Our target is an acyl carrier protein from Pseudomonas, one of the small proteins that carry acyl chains between enzymes. The site we are looking at is a helical surface with an oily middle, flanked by loops and polar side chains. Every structure and outcome here is computed, so anything said about binding is a prediction with no measurement behind it.

Here is the target: MDRFAIEKKVIRYVCELAGVEQIAKTDELFSSGRLTSLKALSLIQWMESTFSIAVEGRDISPDNLRSVEAVSRFIELKTSR

And here is the starting binder, a nanobody: QVQLQESGGGLVQAGGSLRLSCAASAANVRFVLVGWYRQAPGKERAAAAAALGEDSTSAADSVKGRFTISRDNAKNTVYLQMNSLKPEDTAVYYCAAVISRPGSGLYWGQGTQVTVSS

Here is the predicted structure of the unmutated complex.
Amino acid sequence: MDRFAIEKKVIRYVCELAGVEQIAKTDELFSSGRLTSLKALSLIQWMESTFSIAVEGRDISPDNLRSVEAVSRFIELKTSR
Amino acid sequence: QVQLQESGGGLVQAGGSLRLSCAASAANVRFVLVGWYRQAPGKERAAAAAALGEDSTSAADSVKGRFTISRDNAKNTVYLQMNSLKPEDTAVYYCAAVISRPGSGLYWGQGTQVTVSS
């Protein structure tokens, strides 16, 4: 699945989780309060089921999860391996 | 292999309290992200409460203020304190976690039944 397709799925799900109609790819997801720890759990579950990847403890970091752009890059890397 | 084991479920009257436990089977396990899902009859499993790291916790609106997640790192155990229970809280409760060990994603417990009678 290419990066653009991944990103479209991520945007749609993150908007649903945050309760917003739109979100910029670089918007902060957690530090802004848009997503809570409960929604982080939902996001991780959704990522694993949707893309058939494993999100390990070391993967849970701002570098991977801070924004739609970061999440999409992480998913792309995990699916290409 | 690390396994998660829930305990503490059962039958309780409305307005009562119950504490669920989720214990990891291996020593020196840190919970990086942990939570409780529940699945009521005929419904999809939904997240009820979660903790990220040591200090970040949150709960679903339907249980906010009534359910509290906590942990005891020395015992590799996570708890869900459920207060002011209602019949609509009746569900199978599942512990789910991402742990510090490499090689695996979310671990799931087998589930524990909570039944709240009116």
């Amino acid at each position: 699945m290419d990066r653009f397709a991944i990103e479209k799925k991520v945007i749609r799900y993150v908007c649903e989780l945050a309760g917003v109609e739109q979100i910029a790819k670089t918007d902060e997801l957690f530090s802004s309060g848009r997503l809570t720890s409960l929604k982080a759990l939902s996001l991780i579950q959704w990522m694993e089921s949707t893309f058939s990847i494993a999100v390990e403890g070391r993967d849970i970091s701002p570098d991977n999860l801070r924004s739609v752009e970061a999440v999409s890059r992480f998913i792309e890397l995990k699916t290409s391996r | 292999q690390v396994q998660l084991q829930e305990s503490g479920g059962g039958l309780v009257q409305a307005g009562g309290s119950l504490r669920l436990s989720c214990a990891a089977s291996a020593a020196n396990v840190r919970f990086v992200l942990v939570g409780w899902y529940r699945q009521a009859p005929g419904k999809e499993r939904a997240a009820a409460a979660a903790a990220l790291g040591e200090d970040s916790t949150s709960a679903a609106d339907s249980v906010k203020g009534r359910f509290t997640i906590s942990r005891d790192n020395a015992k590799n155990t996570v708890y869900l304190q459920m207060n002011s229970l209602k019949p609509e809280d009746t569900a199978v409760y599942y512990c789910a976690a991402v742990i510090s060990r490499p090689g695996s994603g979310l671990y799931w417990g087998q589930g524990t039944q909570v039944t709240v009678s009116s």

Residues are numbered sequentially along each chain, without an antibody numbering scheme.

At the outset, the binder's CDR2 meets target T36, S37 and L38. In the middle, binder L33 rests on target L41, I44 and I60, while framework Y37 touches L41 and hydrogen-bonds to Q45. CDR3 reaches target Q45, E48, E56 and I60. We compare each mutant with the best design so far.

## Mutant 1: A50R

A50R ranks far worse than the start. Binder A50, in CDR2, sits against target L38 and L41, with its backbone hydrogen-bonded to S37. With arginine there, no reliable pose emerges. A long, charged side chain probably cannot fit where a methyl group meets two leucines.

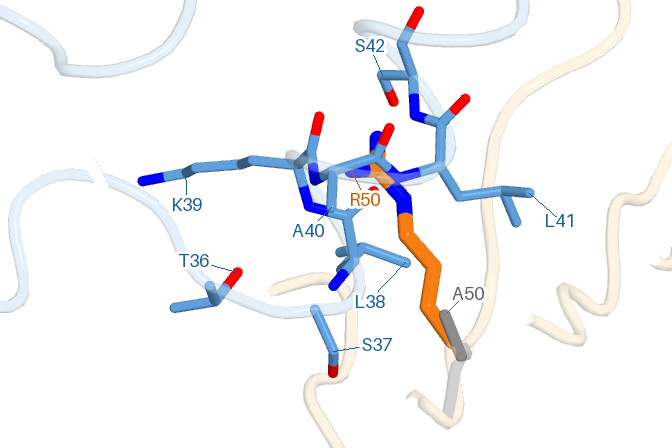
A50R is overlaid on the earlier pose near target S37, L38 and L41, with the old side chain gray, the new one orange and target residues blue. These views use one predicted model apiece and draw its polar contacts as dashes; some don't hold up in repeat predictions, and the text doesn't count them.

## Mutant 2: G103S

G103S also ranks far worse. The binder's glycine, in CDR3, makes a backbone hydrogen bond to target E56. Serine has the backbone atoms to do the same, yet the complex cannot be modelled with confidence. The loop may need glycine's freedom to bend, or may lack room for a side chain.

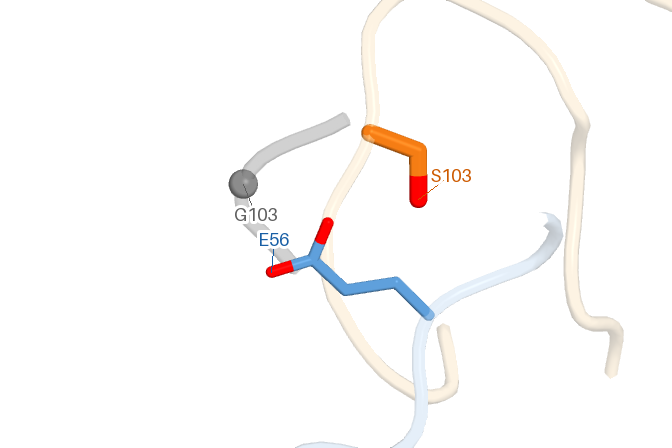
G103S is overlaid on the earlier pose beside target E56.

## Mutant 3: A51L+S58D

With A51L+S58D, both in CDR2, the design ranks better. Binder position 51 only grazes target S37, before and after. D58 keeps serine's hydrogen bond to target T36 and its backbone bond to S37, and trades the other bonds to S37 and L38 for packing against T36 and L38. Binder L33 also gains target A40, and binder S56 gains a backbone bond to S37.

The loop may be seated better, though we cannot split the credit between the mutations. Both are carried forward.

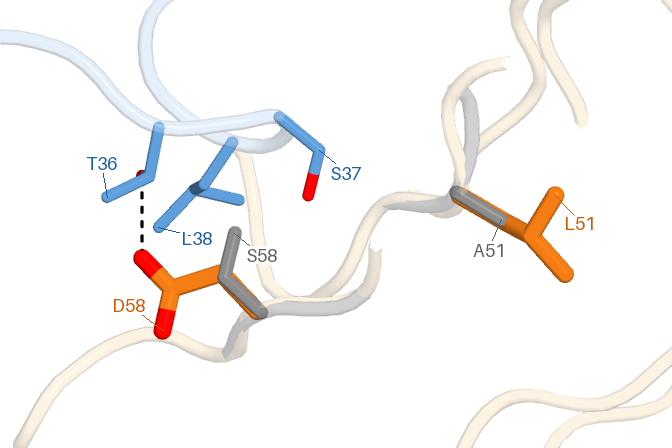
A51L+S58D is shown with target T36, S37 and L38.

## Mutant 4: L52Y+D58P

L52Y+D58P ranks far worse and yields no dependable pose. Binder L52 had been resting on target S37, with D58 bonded to T36 and S37. Tyrosine adds bulk, while proline removes both the polar side chain and the backbone NH. Either could disrupt this part of CDR2.

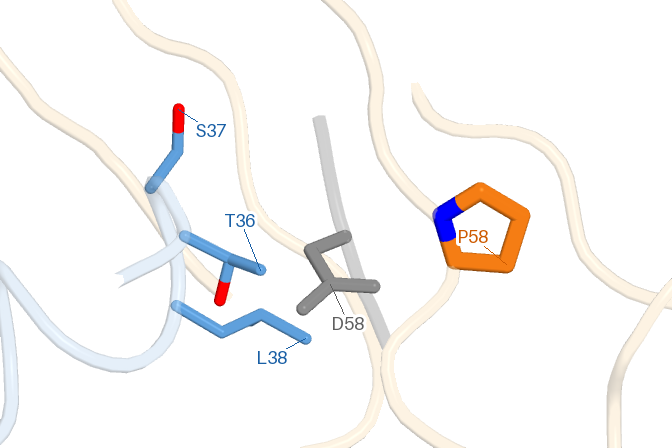
D58P is shown with target T36, S37 and L38.

## Mutant 5: S56F

Next comes S56F, which ranks worse. This CDR2 position keeps its backbone bond to target S37, and the new ring packs against T36 and S37. However, binder A50 loses target L41, and binder L52 loses S37. The ring seems to gain its contacts on a polar edge by displacing its neighbors.

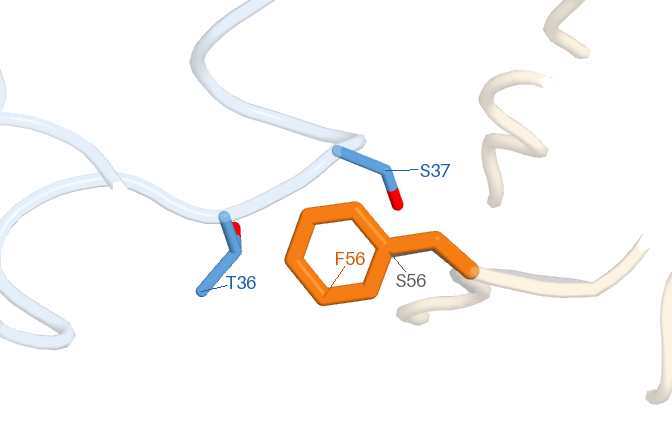
S56F is shown with target T36 and S37.

## Mutant 6: V98Y

V98Y ranks better. In CDR3, the binder's valine lay against target E56 and I60. Tyrosine keeps I60, reaches I44 and V55 in place of E56, and hydrogen-bonds to E48. That plausibly suits this spot: a ring for the hydrophobic surface and a hydroxyl for the acid beside it.

Elsewhere, binder L52 picks up target F30, and binder S104 bonds to the backbone of target G57 and R58. Binder V32, A47 and S56 give up contacts with target G57, L38 and S37, respectively. Y98 joins the best design so far.

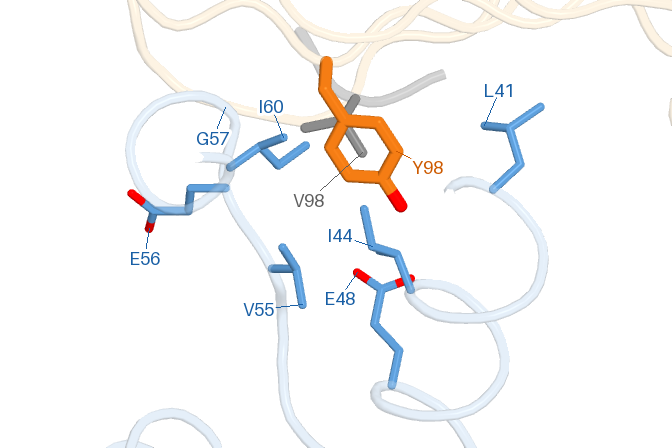
V98Y is shown with target I44, E48, V55, E56 and I60.

## Mutant 7: I99V

I99V leaves the ranking about the same. Isoleucine and valine at this CDR3 position both just brush target G57 and R58, so the missing carbon probably contributes little to the interface. We keep I99.

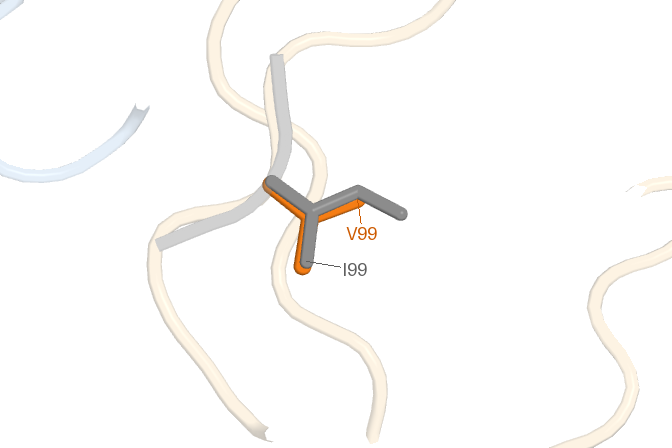
I99V is shown with no target residue close enough to be drawn.

## Mutant 8: I99T

At the same position, I99T ranks better. Threonine also hardly reaches target G57 and R58, so direct contacts do not explain the gain. Nearby, binder G103 recovers its backbone bond to target E56, while binder S104 loses its bonds to G57 and R58 and its packing on R58.

Valine is nearly the same shape and made no real difference, so threonine's hydroxyl may help the loop settle differently. T99 is carried forward.

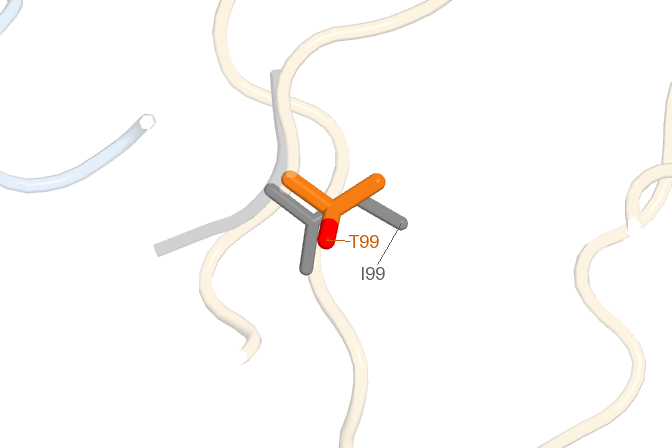
I99T is shown without target residues, as none lies close enough.

## Mutant 9: V32P+A50G

The pair V32P+A50G ranks worse. Proline in CDR1 preserves valine's contacts with target G57 and I60. Glycine at binder position 50 keeps the backbone bond to target S37 but loses the packing on S37, L38 and L41. New CDR3 contacts with target Q45, E48 and G57 do not make up the difference. The missing methyl group is a likely cost, although proline may share the blame.

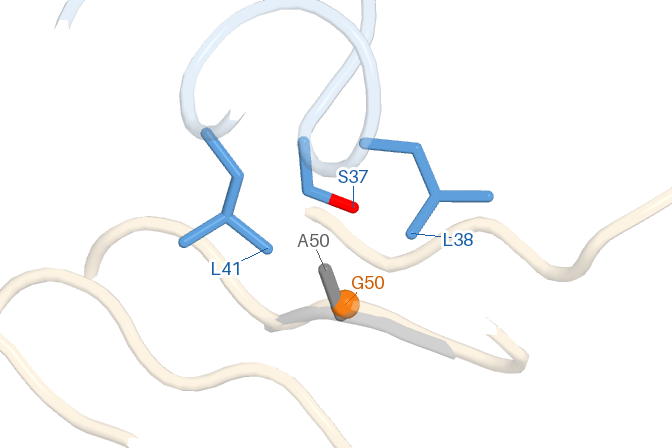
A50G is shown with target S37, L38 and L41.

## Mutant 10: D58S

Restoring serine with D58S gives about the same rank. Binder position 58 loses its hydrogen bond to target T36, retains its packing and backbone bond, and adds bonds to S37 and the backbone of S37 and L38. Either small polar residue appears to serve, so the negative charge looks unnecessary in this design. D58 stays.

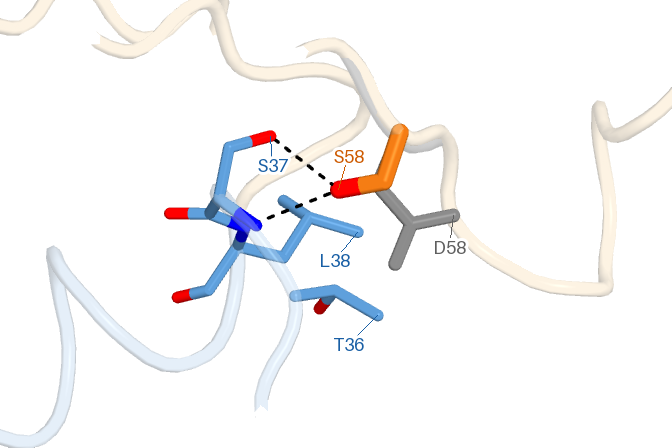
D58S is shown with target T36, S37 and L38.

## Mutant 11: S104I+L106T

Changing CDR3 with S104I+L106T makes the design rank worse. Binder S104 was skimming target V55, E56 and G57, and isoleucine finds no lasting contact. Position 106 exchanges a faint touch on target Q45 for one on E48, which binder Y98 now packs against too. These small shifts do not account for the drop, though two new beta-branched residues might alter the loop's shape.

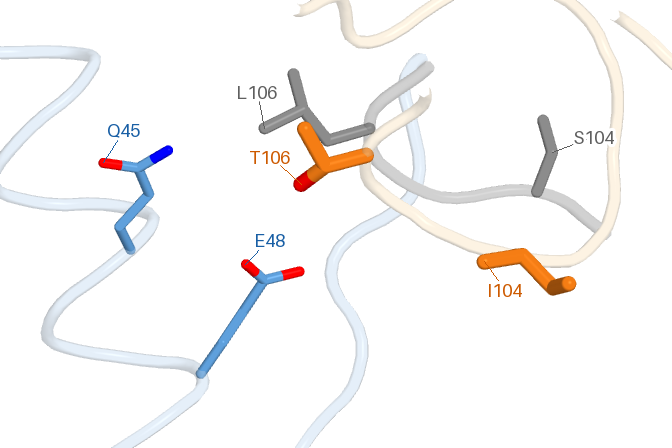
S104I+L106T is shown with target Q45 and E48.

## Mutant 12: G35E

G35E ranks far worse. The binder's glycine, in CDR1, scarcely touches target L41. Glutamate packs against it, as binder Y98 and L106 now do, but binder A50 loses L41 and binder Y37 loses its bond to target Q45. Pressing a charged group onto a leucine is probably costly, and the added bulk appears to unsettle the surrounding contacts.

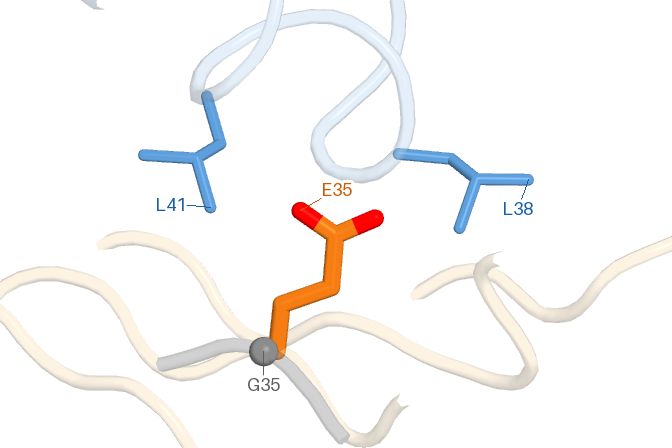
G35E is shown with target L38 and L41.

## Mutant 13: L33M+D58E

L33M+D58E ranks worse. In CDR1, methionine keeps leucine's contacts with target A40, L41 and I60 and adds I44. In CDR2, glutamate keeps the bonds to target T36 and S37 and the packing on L38, adds a bond to the L38 backbone, and stops packing on T36. The contacts offer no clear cause. Both side chains are longer and more flexible, and either could be responsible.

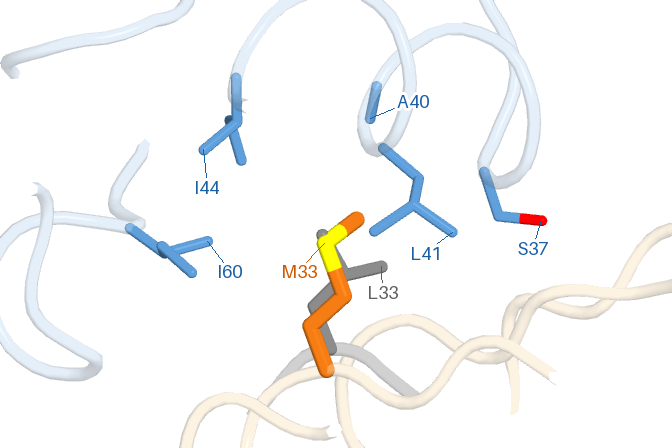
L33M is shown with target A40, L41, I44 and I60.

## Mutant 14: Y98D

With Y98D, the design ranks far worse. Binder position 98 gives up target I44 and the hydrogen bond to E48. Aspartate instead lies against E56, G57 and I60, bonding to the G57 backbone. Binder L106 gains target Q45, but binder G103 loses its bond to E56. We have replaced a ring with a negative charge near two target glutamates, so lost packing and repulsion probably both contribute.

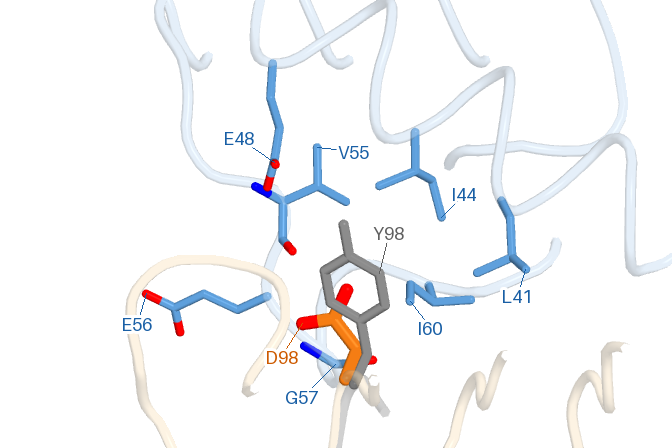
Y98D is shown with target I44, E48, E56, G57 and I60.

## Mutant 15: L33M

On its own, L33M ranks worse, so this mutation is enough to cause a drop without D58E. Methionine again adds target I44 to A40, L41 and I60, while binder L52 loses target F30. Leucine's compact, branched shape may fit better, even though methionine reaches farther.

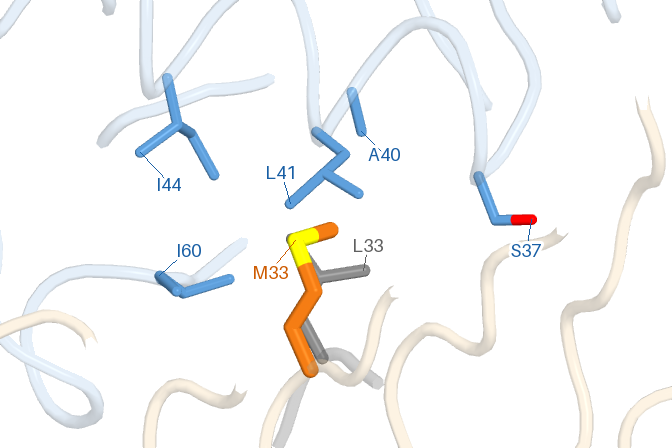
The single mutation L33M is shown with target A40, L41, I44 and I60.

## Mutant 16: A50H

A50H ranks far worse. Histidine keeps alanine's backbone bond to target S37 and its packing on S37, L38 and L41. The losses appear elsewhere: binder L33 leaves target I60, and binder Y37 no longer bonds to Q45. The ring may wedge the surfaces apart. Together with arginine and glycine, this suggests a space suited to a methyl group.

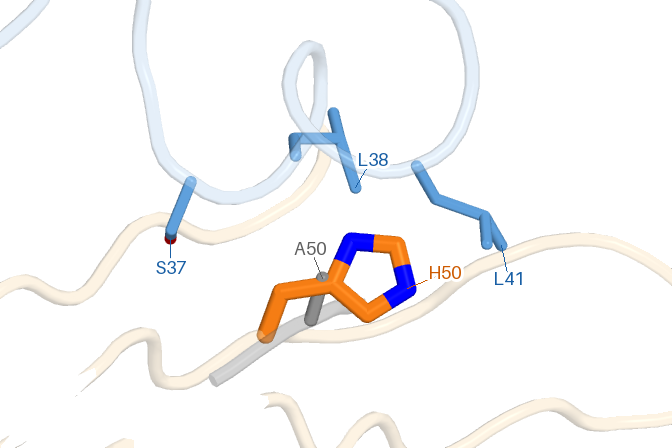
A50H is shown with target S37, L38 and L41.

## Mutant 17: L51R+G103P

L51R+G103P ranks far worse. Binder position 51 still only grazes target S37, while proline at 103 loses the bond to E56 and has no stable contact. Binder A50 and D58 lose their backbone bonds to target S37, and binder L33 loses A40. In exchange, binder L52 bonds to S37, and D58 packs on S37 and bonds to the L38 backbone.

Proline's rigidity and missing NH make it a suspect, especially after G103S, but we cannot rule out the arginine.

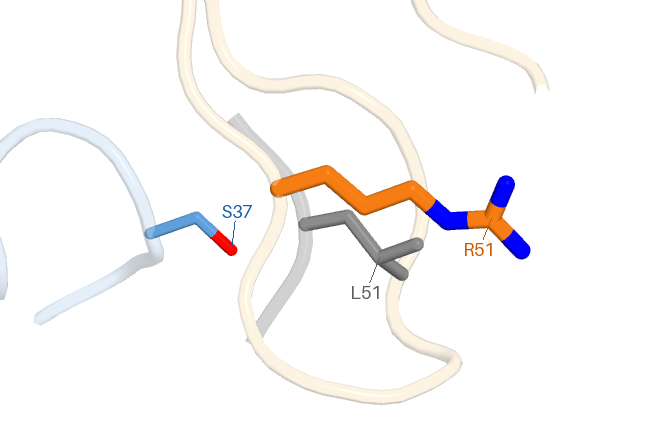
L51R is shown with target S37.

## What this target wants

The best design overall is mutant 8, carrying A51L+S58D+V98Y+I99T. It ranks far better than the start, and its interface is predicted with confidence.

Here is its sequence: QVQLQESGGGLVQAGGSLRLSCAASAANVRFVLVGWYRQAPGKERAAAAALLGEDSTDAADSVKGRFTISRDNAKNTVYLQMNSLKPEDTAVYYCAAYTSRPGSGLYWGQGTQVTVSS

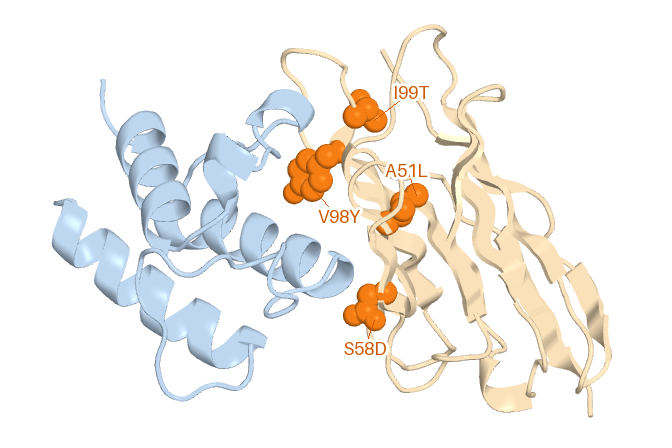
The final complex has the target in pale blue, the binder in pale orange and the side chains that differ from the start as orange spheres.

The predictions favor close-fitting hydrophobic residues over target L38, A40, L41, I44 and I60. That means leucine at binder position 33, alanine at 50 and glycine leaving room at 35, supported by V32 and by Y37 with its bond to target Q45. At binder position 98 they favor tyrosine, which covers target I44 and I60 while bonding to E48.

At the polar edge formed by target T36 and S37, they favor aspartate or serine at binder position 58, with L52 nearby on target F30 and S37. In CDR3, they favor glycine at 103, bonded to target E56, and threonine at 99, which probably acts through the loop's shape.

The modelled results argue against bulk or charge at binder positions 35 and 50, a large ring at 56, aspartate at 98 and replacing G103. Added contacts alone are a poor guide: several mutants touch more of the target at the mutated position, lose contacts elsewhere and rank worse.